# Nanobody mutations against a bacteriocin immunity protein

The target is a bacteriocin immunity protein: MVGMAEPNLESLIKDLYNHARHDLSEDLVAALLETAKKLPTTNEQLQAVRLSGLVNRELLLNPKHPAPELLNLARFIKREEAKYRGTATSALMYEELFKML

The starting nanobody, numbered sequentially like the target: QVQLQESGGGLEQAGDSLRLSCAASGLTDSIDIMGWFRQAPGKEREFVAYIVDVFDDTYYTNSVKGRFTISRDNAKNTVYLQMNSLKPEDTAVYYCARTRRVRDLDREERYNYWGQGTQVTVSS

The two are predicted to dock like this:
Amino acid sequence: MVGMAEPNLESLIKDLYNHARHDLSEDLVAALLETAKKLPTTNEQLQAVRLSGLVNRELLLNPKHPAPELLNLARFIKREEAKYRGTATSALMYEELFKML
Amino acid sequence: QVQLQESGGGLEQAGDSLRLSCAASGLTDSIDIMGWFRQAPGKEREFVAYIVDVFDDTYYTNSVKGRFTISRDNAKNTVYLQMNSLKPEDTAVYYCARTRRVRDLDREERYNYWGQGTQVTVSS
């Protein structure tokens, strides 16, 4: 594992799109494209969290054999959700406090 | 209002090359997929190629693979169709089209905006 490049959200959504897109729901395909366009100018963790619902729905729709790329994306999103909830919650609390002052 | 303007059509000899351009203006959405279709005399309009504006995703109908290349210049909001090794069978009116759909992009009914077309004639 050491020495392998860490996957980022862009590479994960590109891999999923390129290898499996016509097996995915149209809503997820559109979300992958939208996310790819926004990533250069937006927070990666926030974008990953925004995909969570659609990715989870895709996994539940009937994947006897989910695409490996979908599983890879899902694992990345779950990891980022844990990090983001802790970080984003703290940042949002401080920002709301400053607004109240 | 979305507008598409094709240019670059003309008369060519078989084996020659030609580049079509499609300048797009108007509505800009987050999803912006463009394609080329063609209609030969007496035939239905058929898919040629599409390009997605991310991932360098392109797709071609079988009869043009290896000869035609679709490309996009996002700064100019222009899509190109480079047509090499032209054949008389490539003779048609070529249409540029634009869609916000993300599936079944080789089907013309998915495309919401169309240019007026440019004539390509390839003589033997």

All structures and binding effects here come from computation, not experiment.

## 1. Arg103Ile, Asp104Tyr

With Arg103Ile and Asp104Tyr in the binder's CDR3, computed binding goes up. Arg103 hydrogen-bonds to the backbone of target Arg21 and Leu24 and rests on Glu26. Isoleucine trades those bonds for packing against target Arg21, His22, Glu26 and Val29. Tyr104 reaches target His22, whereas aspartate had no lasting partner, and binder Val102 gains a backbone hydrogen bond to Glu26. Covering this helical surface with larger nonpolar groups plausibly helps, though the two mutations cannot be separated. This variant becomes the current lead.

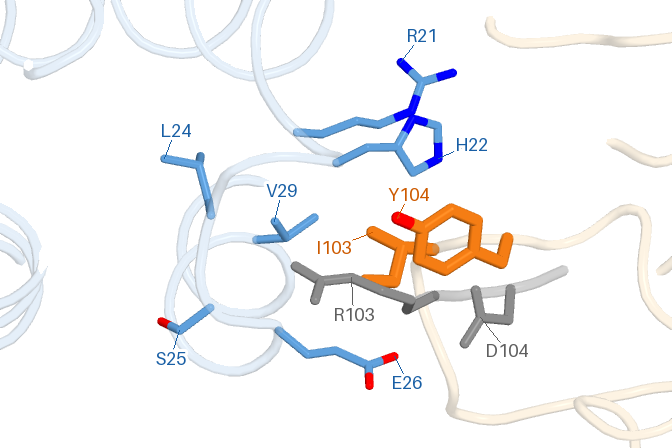
Arg103Ile and Asp104Tyr, with old side chains gray, new ones orange, and target residues including Arg21, His22, Glu26 and Val29 blue. Here and below, any dashes link polar atoms that lie close in one sampled model; the discussion ignores those that don't recur across predictions.

## 2. Asp29Gly, Ile31Ala, Phe55Ile, Arg101Phe

Combining Asp29Gly, Ile31Ala, Phe55Ile and Arg101Phe sends computed binding sharply down, and no reliable complex emerges. In the current lead, Ile31 in CDR1 packs against target Leu33, Glu34 and Lys37, while Phe55 in CDR2 spans Ile13, Lys14, Tyr17, Leu33 and Ala36. Shrinking both while removing Arg101's salt bridge to target Glu26 may weaken too many anchors at once.

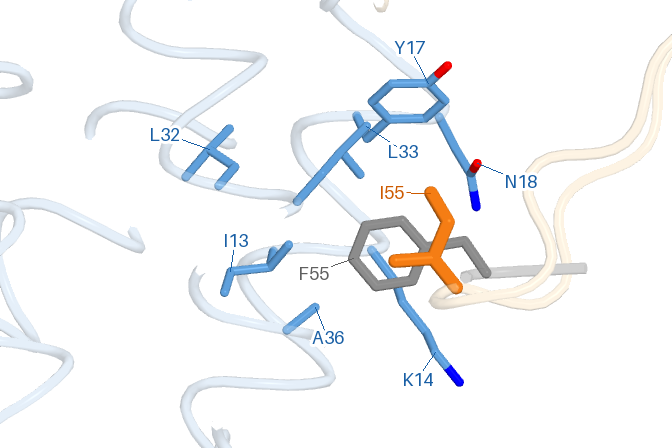
Phe55Ile beside target Ile13, Lys14, Tyr17, Leu33 and Ala36.

## 3. Ser30Tyr, Asp53Glu, Val54Tyr, Phe55Asp

Ser30Tyr, Asp53Glu, Val54Tyr and Phe55Asp also take computed binding far down, leaving the nanobody's placement uncertain. Aspartate brings a charge to the largely nonpolar patch that Phe55 covers, and tyrosine may be too bulky where Val54 meets target Ala36. Either could contribute.

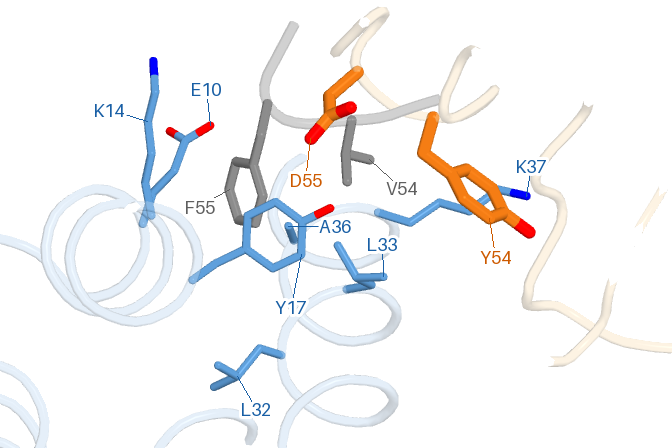
Phe55Asp and Val54Tyr laid onto the current lead's pose, near target Tyr17, Leu33, Ala36 and Lys37.

## 4. Asp32Asn, Val52Ser, Ile103Arg, Tyr104Gly

Computed binding goes down with Asp32Asn, Val52Ser, Ile103Arg and Tyr104Gly. The restored arginine bonds to the target backbone, now at His22 and Leu24, but loses isoleucine's packing on Val29. Gly104 gives up target His22, and Ser52 only grazes Leu33, which valine covered. The result fits the idea that this surface rewards packing.

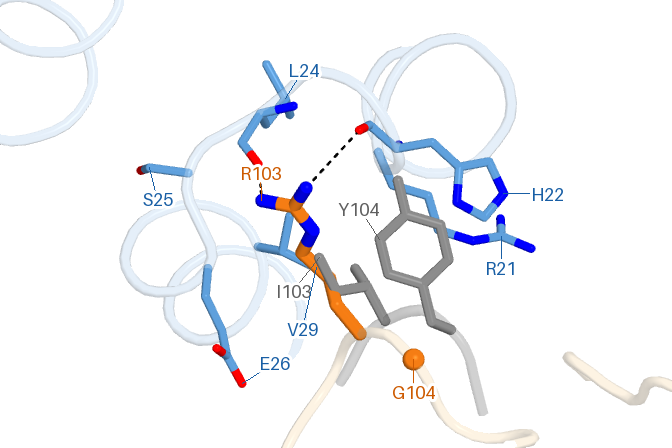
Ile103Arg and Tyr104Gly near target Arg21, His22, Leu24, Glu26 and Val29.

## 5. Ile31Trp, Asp57Trp, Tyr104Gln, Arg110Lys

For Ile31Trp, Asp57Trp, Tyr104Gln and Arg110Lys, computed binding goes down. Asp57 in CDR2 hydrogen-bonds to target Tyr17 and forms a salt bridge with Arg21, whereas tryptophan merely lies against them and Asn18. Trp31 loses the backbone bond to target Glu34, Gln104 leaves His22, and Lys110 drops arginine's salt bridge to Glu26. Extra aromatic surface apparently cannot repay these losses.

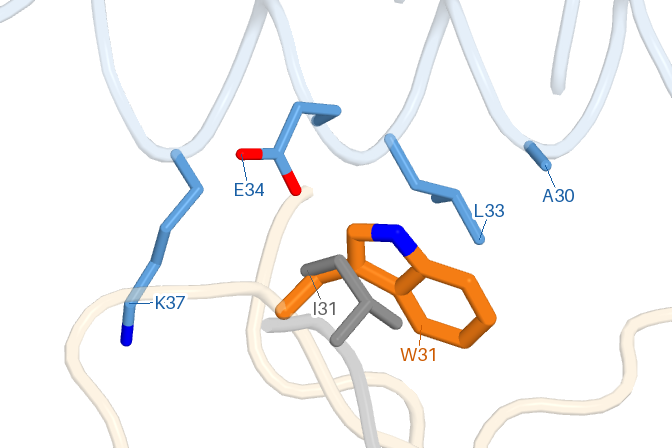
Ile31Trp beside target Ala30, Leu33, Glu34 and Lys37.

## 6. Asp57Trp, Val102His

Pairing Asp57Trp with Val102His drives computed binding steeply down, with no trustworthy docking. Val102 nestles among target Glu26, Val29, Ala30 and Leu33, a spot likely to suit a small hydrophobic group better than a polar ring. Variant 5 stayed docked with Trp57, which casts suspicion on histidine without proving it responsible.

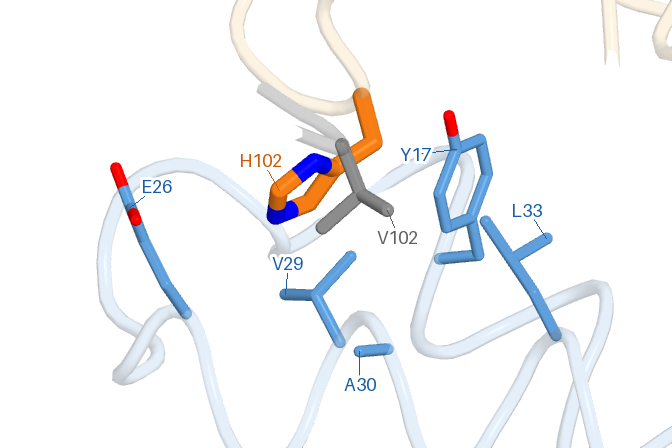
Val102His among target Glu26, Val29, Ala30 and Leu33.

## 7. Ser30Pro, Val52Ala

Ser30Pro and Val52Ala leave computed binding about level. Binder position 30 bonds to target Lys37 through its backbone, and proline preserves that link. Ala52 no longer reaches target Leu33, and binder Ile31 loses its bond to Glu34, so these contacts seem dispensable here. The current lead stays.

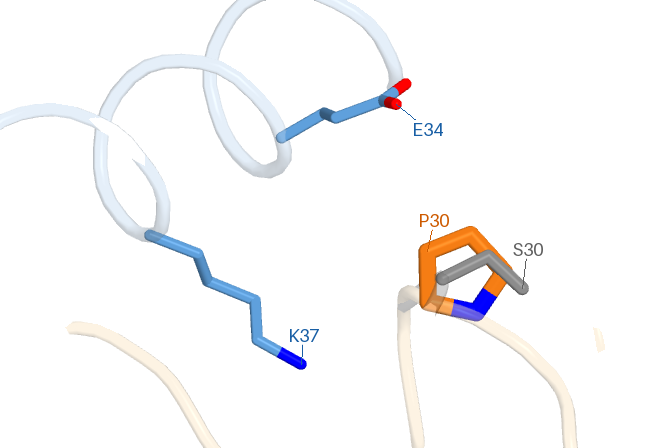
Ser30Pro near target Glu34 and Lys37.

## 8. Ile31His, Ile103Tyr, Tyr104Asn

After Ile31His, Ile103Tyr and Tyr104Asn, computed binding goes down heavily and the binding mode is unresolved. Polar rings replace the isoleucines that lie against target Leu33 and Val29, while asparagine removes the ring that meets His22. Disturbed packing in both CDR1 and CDR3 is a plausible cause.

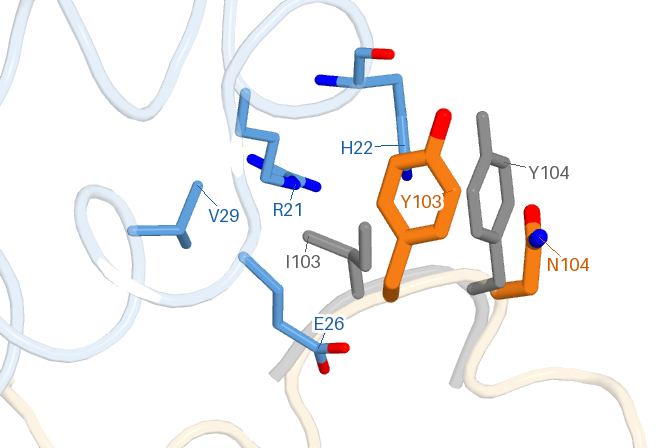
Ile103Tyr and Tyr104Asn laid onto the current lead's pose, near target Arg21, His22, Glu26 and Val29.

## 9. Ser30Gly, Arg100Asn, Arg101Leu, Ile103Gly

Ser30Gly, Arg100Asn, Arg101Leu and Ile103Gly push computed binding far down, and the model finds no convincing fit. Leu101 cannot form arginine's salt bridge to target Glu26, and Gly103 has no side chain to cover Val29. The glycines may also loosen their loops.

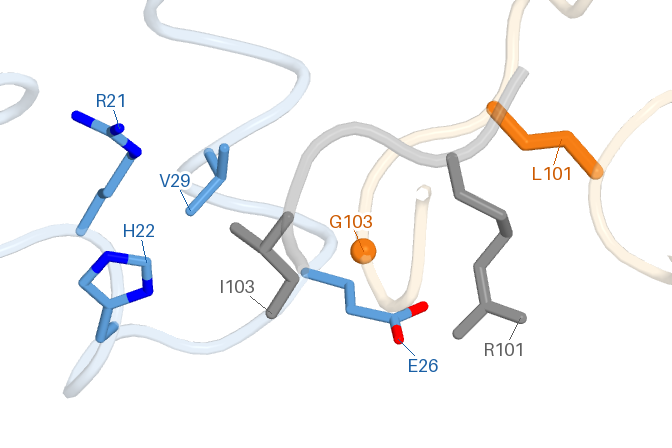
Ile103Gly and Arg101Leu near target Arg21, His22, Glu26 and Val29.

## 10. Ile31Tyr, Ile103Leu, Asn112Asp

With Ile31Tyr, Ile103Leu and Asn112Asp, computed binding goes up substantially. Tyr31 covers target Ala30, Leu33 and Glu34, giving up isoleucine's contact with Lys37 and backbone bond to Glu34. Leu103 packs less widely than isoleucine but adds a backbone hydrogen bond to target Glu26. Position 112 stays clear of the target.

The binder also loses Arg101's salt bridge and Tyr104's contact with target His22, so the contacts do not readily explain so large a gain. All three mutations enter the current lead.

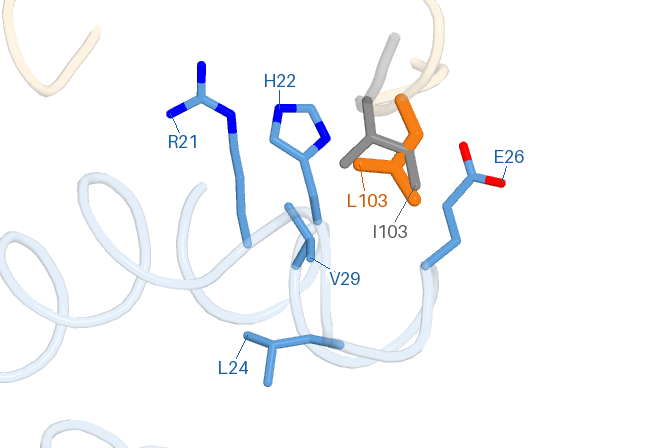
Ile103Leu near target Arg21, His22, Glu26 and Val29.

## 11. Ser30Lys, Asp57Glu

Ser30Lys with Asp57Glu brings computed binding sharply down. Glutamate keeps aspartate's charge, yet loses the salt bridge to target Arg21 and only brushes Tyr17, suggesting that side-chain length matters here. Lys30 exchanges serine's hydrogen bond to target Glu34 for a backbone bond to Lys37. Nearby, binder Val52 and Val54 lose contact with Leu33, and Asp53 loses its salt bridge to Lys37.

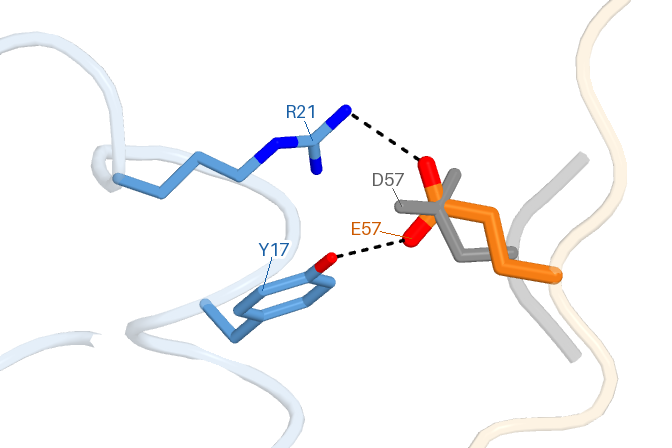
Asp57Glu beside target Tyr17 and Arg21.

## 12. Asp29Trp, Asp53Gly, Val54Gly, Phe55Ile

Computed binding goes far down for Asp29Trp, Asp53Gly, Val54Gly and Phe55Ile, which yield no dependable structure of the complex. The mutations remove salt bridges from Asp29 to target Lys38 and from Asp53 to Lys37, along with the valine covering Leu33, Ala36 and Lys37. Adjacent glycines could also leave CDR2 too flexible.

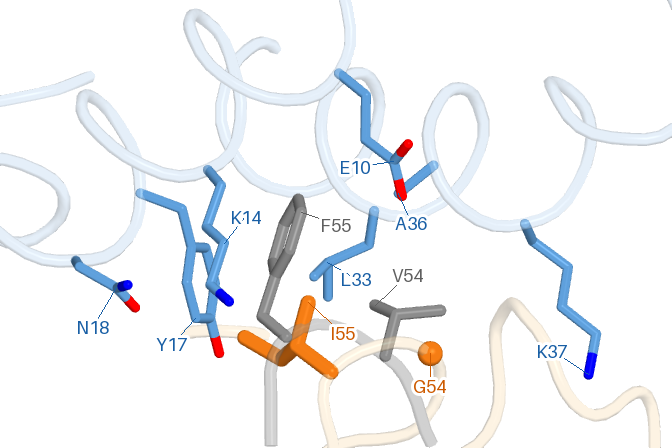
Phe55Ile and Val54Gly laid onto the current lead's pose, near target Tyr17, Leu33, Ala36 and Lys37.

## 13. Asp29Lys, Val54Ala, Phe55Asn

Asp29Lys, Val54Ala and Phe55Asn send computed binding steeply down, again without a credible docked arrangement. Lys29 puts a positive charge where aspartate paired with target Lys38. Smaller Ala54 and polar Asn55 probably cover the patch around target Leu33 and Ala36 poorly.

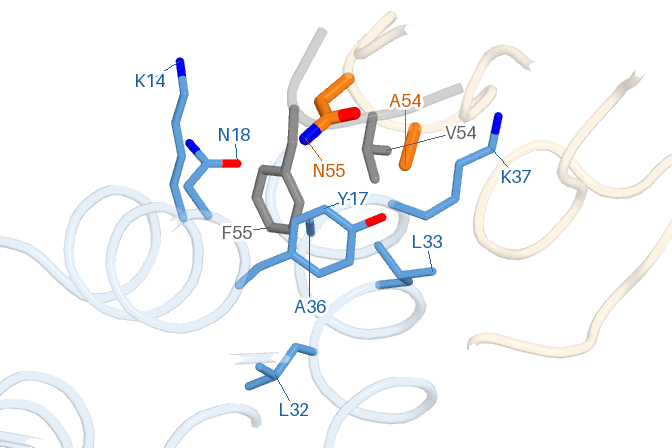
Phe55Asn and Val54Ala laid onto the current lead's pose, near target Lys14, Tyr17, Leu33 and Ala36.

## 14. Ser30Arg, Tyr31Ile, Phe55Val, Arg101Lys

Under Ser30Arg, Tyr31Ile, Phe55Val and Arg101Lys, computed binding goes up. Arg30 turns serine's hydrogen bond with target Glu34 into a salt bridge, and Ile31 recovers its backbone bond to Glu34 and packing on Lys37. Val55 gives up target Ile13 and Ala36 but keeps Lys14, Tyr17 and Leu33, adding a backbone bond to Asn18. Binder Asp56 now pairs with Lys14, although Asp53 lets go of Lys37. Lys101, like arginine, hardly meets target Glu26.

An aromatic ring is thus not required at 55, and the losses with the similar isoleucine may owe much to its accompanying mutations. This variant becomes the current lead.

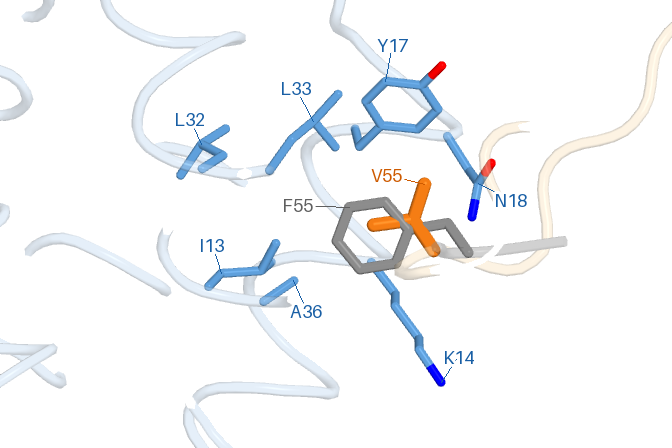
Phe55Val near target Lys14, Tyr17, Asn18 and Leu33.

## 15. Asp57Ser, Leu103Met

Asp57Ser and Leu103Met take computed binding down. Serine hydrogen-bonds to target Asn18 but loses aspartate's bond to Tyr17 and salt bridge to Arg21. Methionine packs against target His22, Glu26 and Val29 without leucine's backbone bond to Glu26. Binder Arg30, Ile31 and Val102 lose polar links too, so the cost appears spread across the interface.

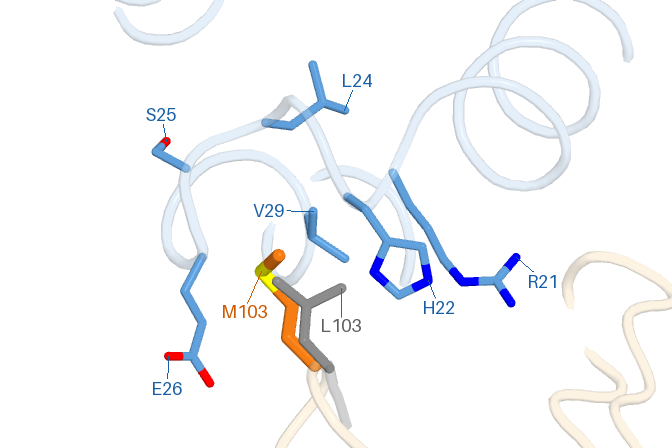
Leu103Met near target Arg21, His22, Glu26 and Val29.

## 16. Ile31Leu, Val54Ile, Asp57Ser, Tyr104Leu

With Ile31Leu, Val54Ile, Asp57Ser and Tyr104Leu, computed binding goes down. Leu31 and Ile54 pack against the same target residues as before, but Leu31 lacks the backbone bond to Glu34. Ser57 again forfeits target Arg21, and Leu104 misses His22. Arg30's salt bridge and the CDR3 backbone bonds to Glu26 also vanish, probably outweighing a new pairing of binder Asp29 with Lys37.

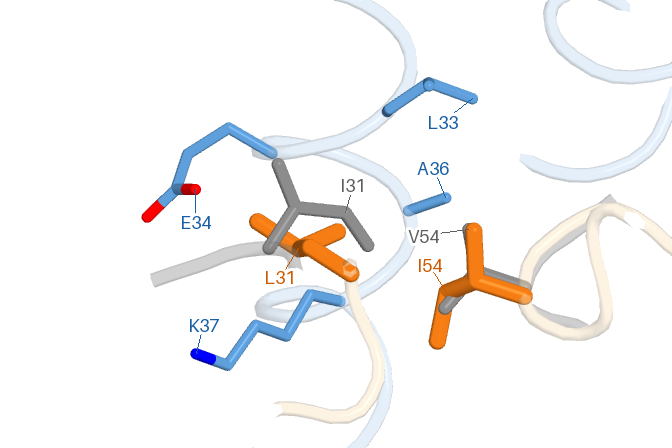
Val54Ile and Ile31Leu beside target Leu33, Glu34, Ala36 and Lys37.

## What this target wants from a binder

Variant 14 is the best overall, with a confidently modelled interface and computed binding far above the start. It carries Ser30Arg, Phe55Val, Arg101Lys, Arg103Leu, Asp104Tyr and Asn112Asp.

Final sequence: QVQLQESGGGLEQAGDSLRLSCAASGLTDRIDIMGWFRQAPGKEREFVAYIVDVVDDTYYTNSVKGRFTISRDNAKNTVYLQMNSLKPEDTAVYYCARTRKVLYLDREERYDYWGQGTQVTVSS

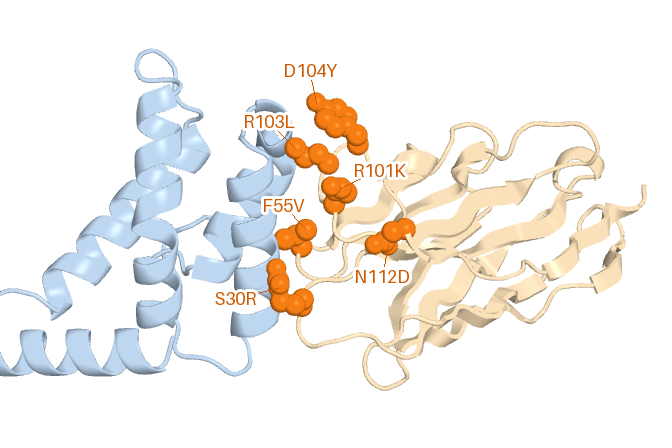
The final complex, with the target pale blue, the binder pale orange and side chains that differ from the start as orange spheres.

The predictions favor a hydrophobic center on the target's helices. Binder Ile31, Val54, Val55 and Val102 surround target Leu33, Leu103 covers Val29, and Tyr104 reaches His22. Val52 contributes too, but seems less important.

Around that center, they favor complementary charges: binder Arg30 with target Glu34, Asp56 with Lys14, Arg110 with Glu26, and Asp57 with Arg21. Every variant replacing Asp57 loses computed binding, even with glutamate. The best design also keeps backbone hydrogen bonds from binder positions 31, 55, 102 and 103.

Since mutations always come in groups, single-position lessons remain inferences. With that caution, the predictions argue against polar side chains at 55 or 102, glycine at 54 or 103, shrinking Tyr104, and giving up Asp57's polar bonds for bulk.